The starting design was a 63-residue minibinder that laid two helices and an N-terminal loop against an anti-sigma-factor antagonist from Pseudanabaena sp. PCC 7367. All structures here were computed, and every gain or loss in binding is a prediction rather than a measurement.

Target: MIGVKDATACPVVKMIKPNGRIDRSNYKDIYRQAIAVIETAQPSLNEQADFILVDMQDVRLIDSCGLGTLIALLKAARINGKQLALCSIRPNVKMLLGLTSAFKVFNVFPSDRHFWVDLERFTSDACPLATVAA

Starting binder: DFKDLPILDDAQEKAVYDFLIYNFAKDIRKLRKKARSGEDKDFVRYLQKFLSGLVEIYDKKFN

Modelled complex:
């Protein structure tokens, strides 16, 4: 049936896309902007966890303040009933995060497309039809 | 599984930092022993500075 208005609700995803660097020079501003998104996002109607997706595609540099910011955002997301995910981490940043074993702490996807495919698979179990016909 | 993640309290946040610092220090130690070129040694020095910054953040948050 196409046009069903009572479609099953799906998780809400909000994207954050930092640019250039996340380091001592700007981490407070990055945190403030991200926390505003995290704290104003509404939960999904079906009690599914909502997501904050941090697209790291344009992040060329991260230092210890930057890593600390990602940990603080992880905490803020969980306090607000949301899951934090990272995607599209560049090779040099990926190597650094690997050396700290940060990939065991964060949900990391190779790209935003991988995140969406994985989310669709997840929501198909909880929201099988979706209004998506489209 | 995307659901059922625990709330990250202060004790869990400290444990995350403990975990990251421990693993980072261990990997830096291994890389330092293997470093041969000036580039390898510069990279190790960079990682040591990164670790020092992480420890500083840890101390300010939990001490």
């Amino acid at each position: 049936m196409i046009g069903v208005k009572d479609a099953t609700a799906c998780p809400v995803v909000k994207m954050i896309k930092p640019n250039g660097r996340i380091d001592r020079s700007n981490y407070k501003d990055i945190y403030r902007q991200a926390i505003a998104v995290i704290e104003t996002a509404q939960p999904s109607l079906n009690e599914q966890a909502d997501f904050i997706l941090v697209d790291m595609q344009d992040v060329r540099l991260i230092d210890s303040c930057g890593l600390g910011t990602l940990i603080a955002l992880l905490k803020a997301a969980r306090i607000n009933g949301k899951q934090l995910a990272l995607c599209s981490i560049r090779p040099n940043v990926k190597m650094l995060l690997g050396l700290t074993s940060a990939f065991k702490v964060f949900n990391v996807f190779p790209s935003d497309r991988h995140f969406w495919v994985d989310l669709e698979r997840f929501t198909s179990d909880a929201c099988p039809l979706a209004t998506v016909a489209a | 599984d995307f659901k059922d993640l625990p709330i990250l309290d202060d004790a869990q946040e400290k444990a995350v930092y403990d975990f990251l610092i421990y693993n980072f220090a261990k990997d830096i130690r291994k890389l330092r022993k293997k470093a041969r070129s000036g580039e390898d040694k510069d990279f190790v020095r960079y990682l040591q500075k990164f670790l020092s910054g992480l420890v500083e953040i840890y101390d300010k948050k939990f001490n």

The binder's first helix ran from the target's K75, across I71, to the stretch from L99 to V105. Its second helix covered the target's S64, C65, L67, M95 and L96, while its loop reached R78, F51 and F109. Each round changed the binder and compared the result with the incumbent, the best design so far.

The first round combined D10→H and L20→R. D10 had formed a salt bridge with the target's K75, and L20 had nestled against its I71, T100 and A102. The predicted association was strongly disfavored relative to the starting design, and the pair was dropped. No reliable pose emerged. Losing a charge pair and pushing a charge into a largely nonpolar patch could each have been costly.

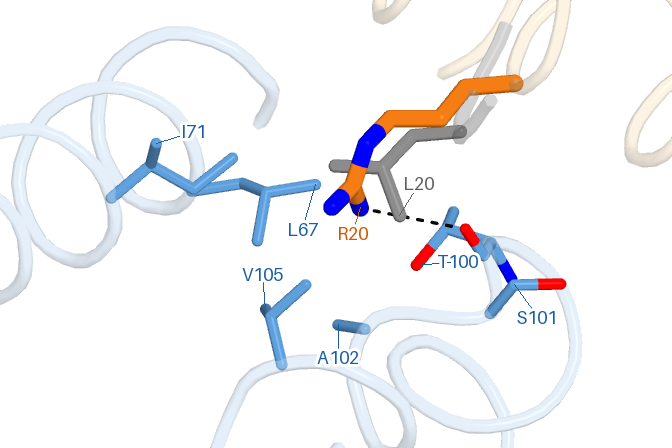
L20→R beside the target's I71, T100 and A102, with the old side chain gray, the new one orange and target residues blue. Dashes in these pictures mark polar contacts in a single prediction; the text follows the consensus of the predictions, so the two can differ.

Round two tried L5→R, at a loop position that had leaned on the target's Q83. Per the model, this probably impaired recognition, so leucine stayed. The arginine only grazed the target's N107, suggesting that a long, charged side chain found nothing to replace the leucine's packing.

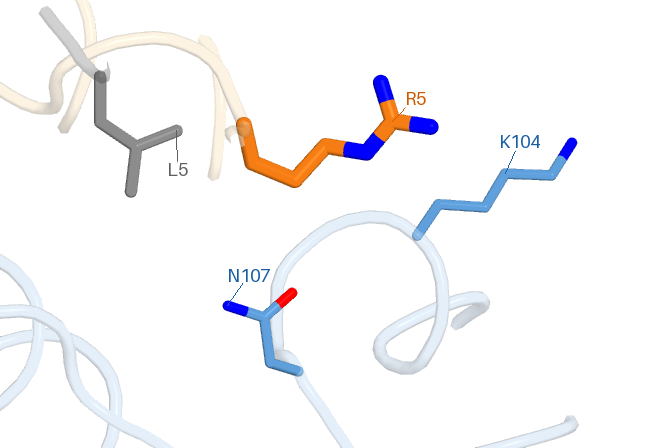
L5→R near the target's K104 and N107, with the old binder laid onto the new pose.

Round three made F43→Y and G53→Y in the second helix. F43 had rested on the target's M95, and G53 had just brushed its S64. Carrying both, the binder was predicted to bind far more weakly than the incumbent and was set aside. It could not be placed with confidence. A hydroxyl beside methionine may have been unwelcome, or a ring may not have fitted where glycine had been.

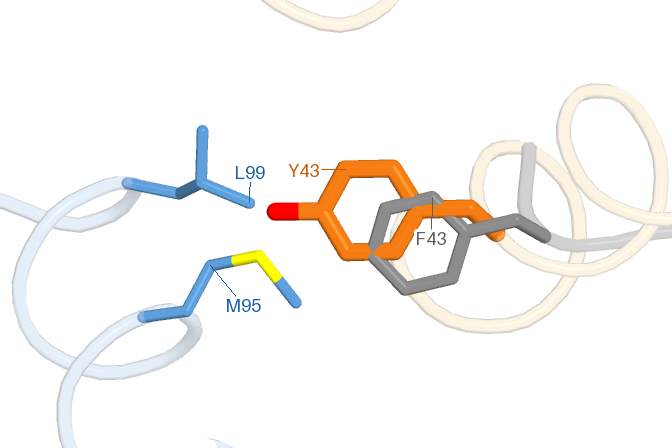
F43→Y by the target's M95 and L99, with the variant laid onto the earlier pose.

Round four paired D10→N with L54→K, replacing the acidic partner of the target's K75 and a leucine that lay against its S64 and L67. There was reason to expect much weaker binding, and neither change was kept. The model found no trustworthy pose. Asparagine keeps roughly the shape of aspartate but lacks its charge, while lysine is costly to bury against a leucine, so either could have been responsible.

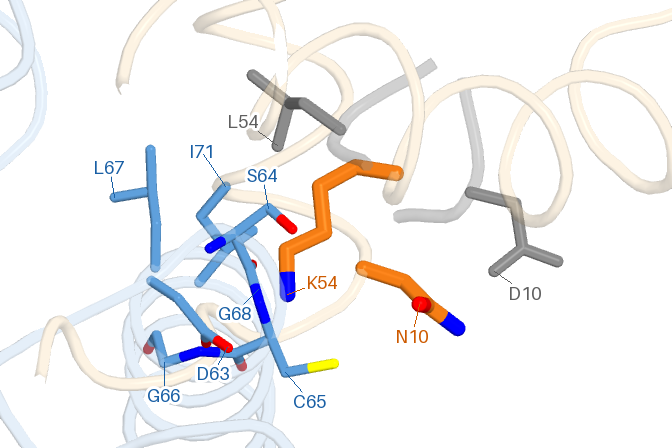
L54→K and D10→N, with the target's S64, L67 and I71 drawn and the variant laid onto the earlier pose.

Round five brought Y17→W and N23→H to the first helix, where Y17 had touched the target's I71 and N23 its S101. The predicted interface was likely better than the incumbent's, and this variant took over. W17 kept I71 and extended to the target's G68, while H23 stayed on S101. Glycine leaves room on a helix surface, which a broad indole may have filled, though the gain belonged to the pair.

Contacts shifted elsewhere too. The binder's F2 traded the target's F51 and F109 for V105 and a backbone hydrogen bond with K104. The binder's K3 gained a hydrogen bond to the backbone of the target's F103, and its V16 left I71.

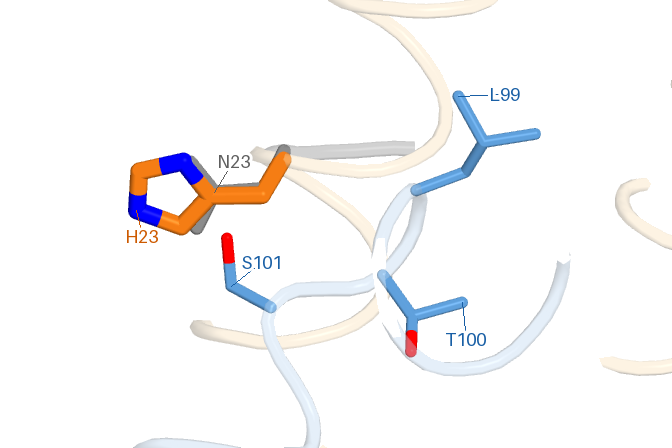
N23→H beside the target's L99, T100 and S101.

Round six tested D10→H with I57→V. D10 had still been paired with the target's K75, and I57 had covered its S64 and C65. The model suggested that the changes greatly hindered recognition, so the incumbent stood. H10 made only glancing contact with K75, and the shorter V57 kept C65 but not S64. The binder's F24 and F50 also lost the target's L96 and L67, respectively. A lost salt bridge and thinner packing probably added up.

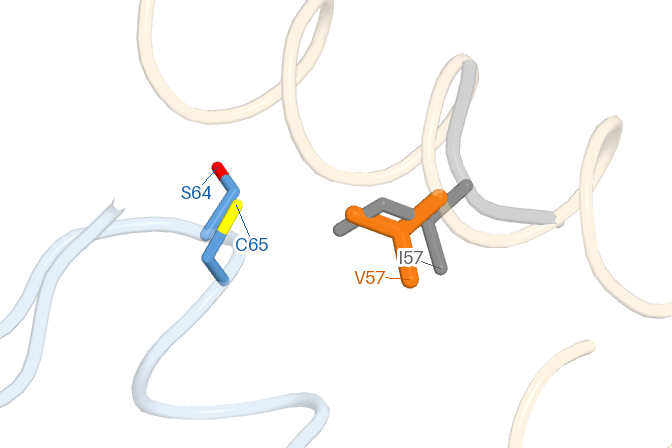
I57→V beside the target's S64 and C65.

Round seven made the single change L20→Q. In the incumbent, this leucine sat among the target's I71, T100, A102 and V105. For the glutamine variant, the modelled association was heavily disfavored, and L20 was retained. Q20 merely skimmed those residues, and the binder's K3 lost its hold on the target's F103 and K104. Glutamine is close to leucine in size but polar, so this site appeared to need a nonpolar group, consistent with the earlier arginine variant.

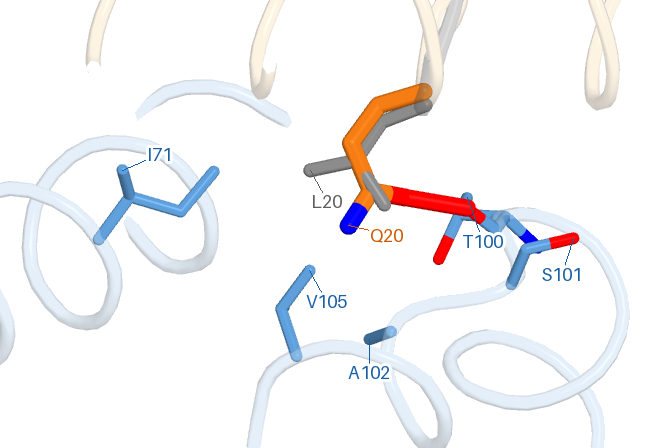
L20→Q among the target's I71, T100, A102 and V105.

Round eight combined K3→Q and E13→A. K3 had lain along the target's K104 to F106, with hydrogen bonds to R78 and the F103 backbone, and E13 had formed a salt bridge with its K75. Per the model, recognition was probably severely impaired, and the variant was discarded. Its pose was too uncertain to read. Alanine cannot pair with lysine, and glutamine is shorter than lysine and uncharged, so either anchor might have given way.

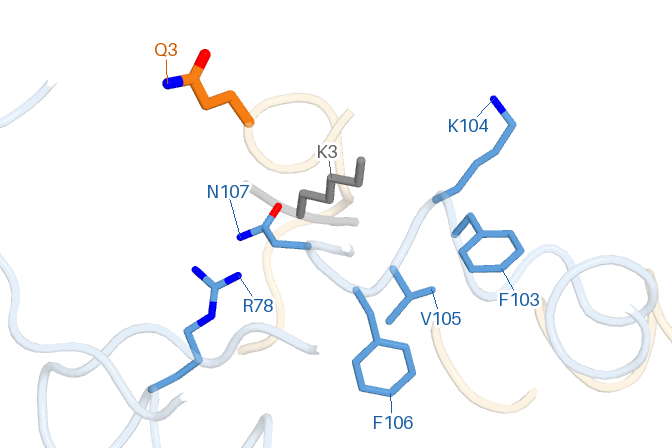
K3→Q near the target's R78 and F103 to N107, with the variant laid onto the earlier pose.

Round nine replaced two aromatic residues through F19→P and F24→L. F19 had contacted the target's S101, K104 and V105, and F24 its L96, L99 and T100. Carrying these, the binder was improved in predicted binding and became the incumbent. P19 scarcely reached the target's T100, while L24 kept L99 and T100 but not L96. The binder's F2 returned to the target's F51 and F109 and added F115, giving up K104 and V105, and its L31 lost L99.

The local contacts do not explain the gain, especially as proline usually strains a helix. The return of F2 to an aromatic cluster may have contributed.

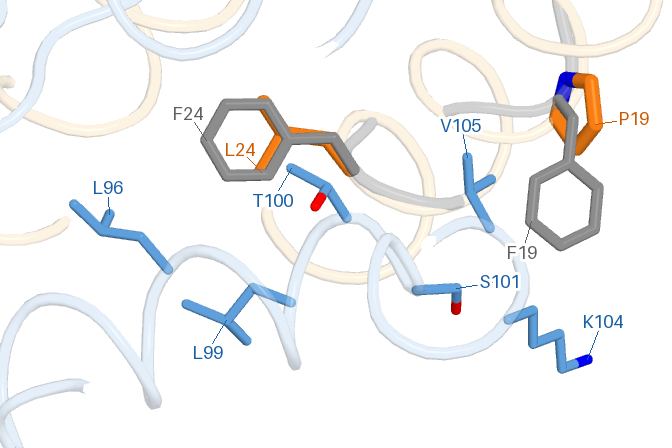
F24→L and F19→P along the target's L96, L99 to S101, K104 and V105.

Round ten tried L5→Q with G53→S. By then L5 rested on the target's V105 and made a backbone hydrogen bond to its R78, while G53 lightly touched its S64. There was reason to expect weaker binding, so neither was adopted. Q5 kept only a faint contact with R78, and S53 brushed the target's R24 and S64. New backbone hydrogen bonds from the binder's F50 and L54 to S64 evidently did not compensate. As with arginine, a polar residue at position 5 seemed a poor substitute for leucine.

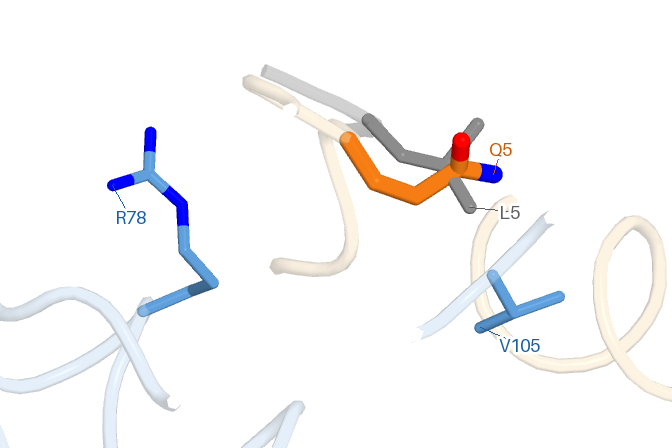
L5→Q near the target's R78 and V105.

Round eleven joined H23→E to I57→F. H23 had sat against the target's S101, and I57 against its S64 and C65. The computed interface was likely much worse than the incumbent's, which remained in place. No dependable pose was found. Phenylalanine may have been too bulky for the site, or glutamate may have lacked a partner for its charge.

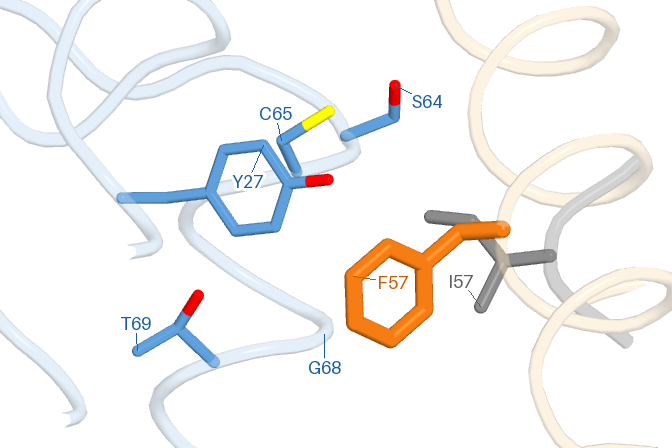
I57→F near the target's S64, C65 and G68, with the variant laid onto the earlier pose.

Round twelve made D10→L and L54→V, at the residues that had met the target's K75 and its S64 and L67, respectively. The model suggested that recognition was badly hindered, and the pair was rejected. The complex could not be modelled with confidence. Leucine cannot form the salt bridge, and valine, though nonpolar, is shorter than leucine and less suited to a helix.

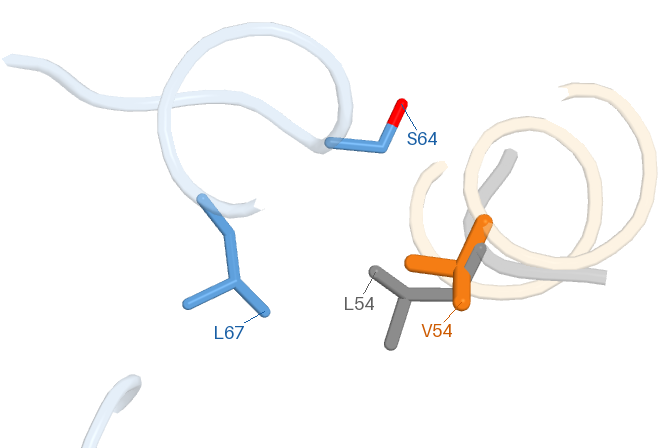
L54→V beside the target's S64 and L67.

Round thirteen tested F50→L with L54→Y. F50 had spanned the target's D63, S64, L67 and L96, with L54 alongside on S64 and L67. The predicted association was greatly disfavored relative to the incumbent, so both original residues stayed. No convincing pose resulted. Moving the ring one helical turn may have left a hollow at one position and crowded the other.

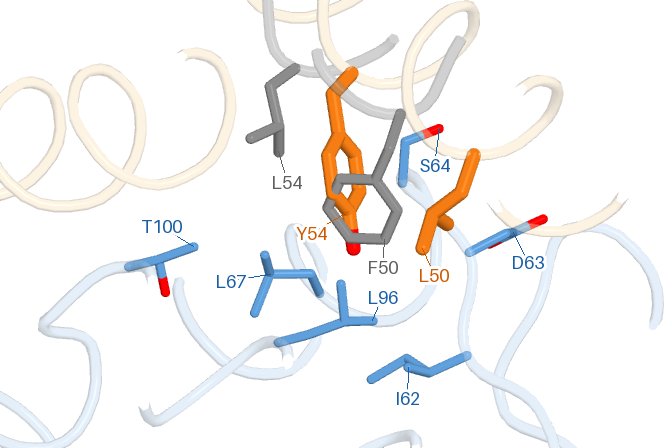
F50→L and L54→Y by the target's D63, S64, L67 and L96, with the variant laid onto the earlier pose.

Round fourteen changed only D27→N, where the aspartate had lain against the target's L99. Per the model, this probably enhanced recognition, and it was carried forward. N27 kept that contact and added a hydrogen bond to the L99 backbone. The binder's L24 also gained a backbone hydrogen bond with L99, and its L31 regained contact there. Unlike aspartate, asparagine can donate a hydrogen bond to a carbonyl and brings no charge to a nonpolar neighbor, which likely explained the gain.

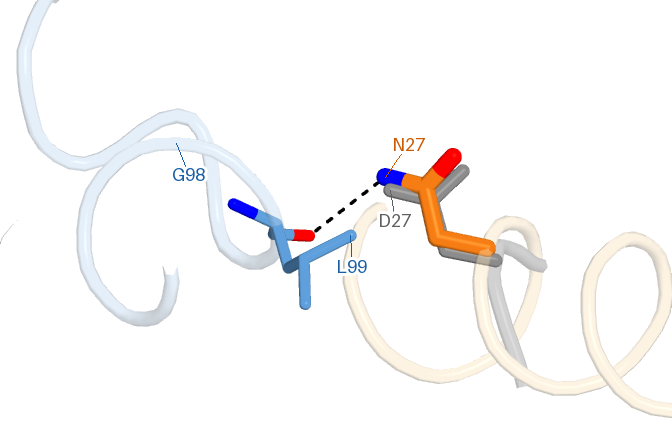
D27→N beside the target's G98 and L99.

Round fifteen introduced I7→D, at a loop residue that had lain across the target's L74, K75 and R78. Carrying it, the binder was impaired in predicted binding, and isoleucine was kept. D7 only just reached R78, and the binder's F2 and K3 lost some contacts around the target's K104 to N107. An acid might seem suited to lysine and arginine, but their long hydrocarbon stems, together with L74, apparently offered a surface better matched to isoleucine.

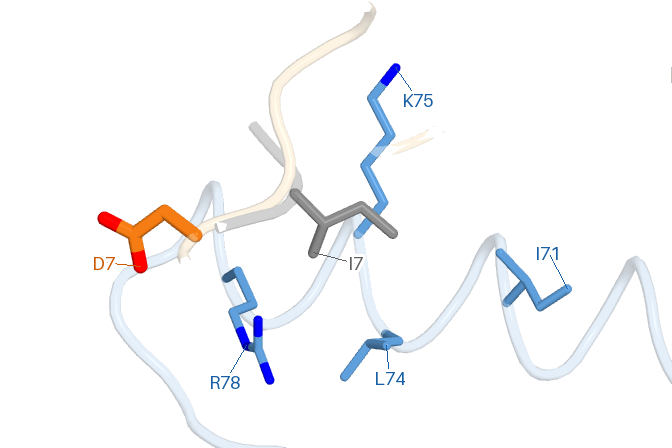
I7→D by the target's L74, K75 and R78.

Round sixteen combined L8→F and E13→D. L8 had touched the target's R78 and I79, and E13 had both packed against its K75 and paired with that charge. There was reason to expect far weaker binding, leaving the incumbent unchanged. F8 lay on the target's L74 and K75 instead, and the binder's K3 lost contacts with the target's K104, F106 and N107. Because D13 preserved the salt bridge, a displaced loop was a plausible cause, though either change could have moved it.

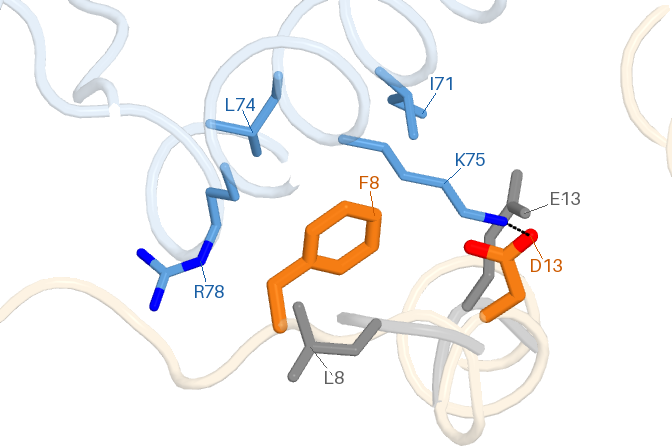
L8→F and E13→D by the target's L74, K75 and R78, with the old binder laid onto the new pose.

The best design overall came from round fourteen and carried Y17→W, F19→P, N23→H, F24→L and D27→N. It had a confidently modelled interface and was predicted to bind far better than the start.

Final binder: DFKDLPILDDAQEKAVWDPLIYHLAKNIRKLRKKARSGEDKDFVRYLQKFLSGLVEIYDKKFN

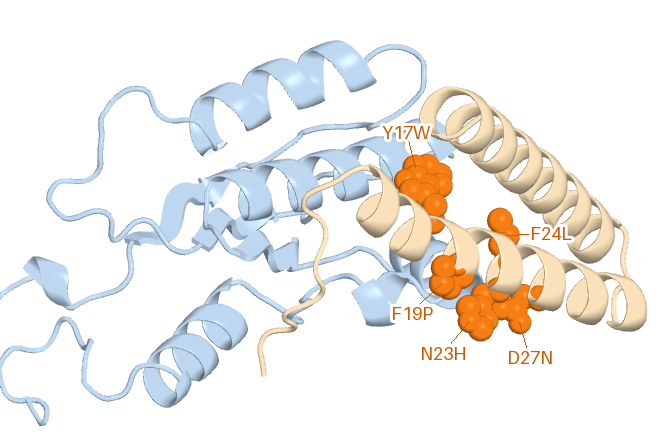
The final complex, with the target pale blue, the binder pale orange and the changed side chains as orange spheres.

For this target, the predictions favor a nonpolar core with polar anchors around it. The clearest preferences, from single changes, are leucine at binder position 20 against the target's I71, T100 and A102, hydrophobic loop residues at 5 and 7, and a neutral hydrogen-bond donor at 27 for the target's L99 backbone. W17 over the target's G68 and I71 is favored together with H23, as is L24 together with P19.

With less certainty, since these changed only in pairs, the predictions favor keeping the binder's F50, L54 and I57 over the target's S64 to L67, acids at 10 and 13 facing its K75, and the binder's K3 along the target's F103 to N107. They argue against polar or charged replacements at the hydrophobic positions, even beside basic target residues, and suggest caution in resizing the second helix's contact residues or unseating the N-terminal loop.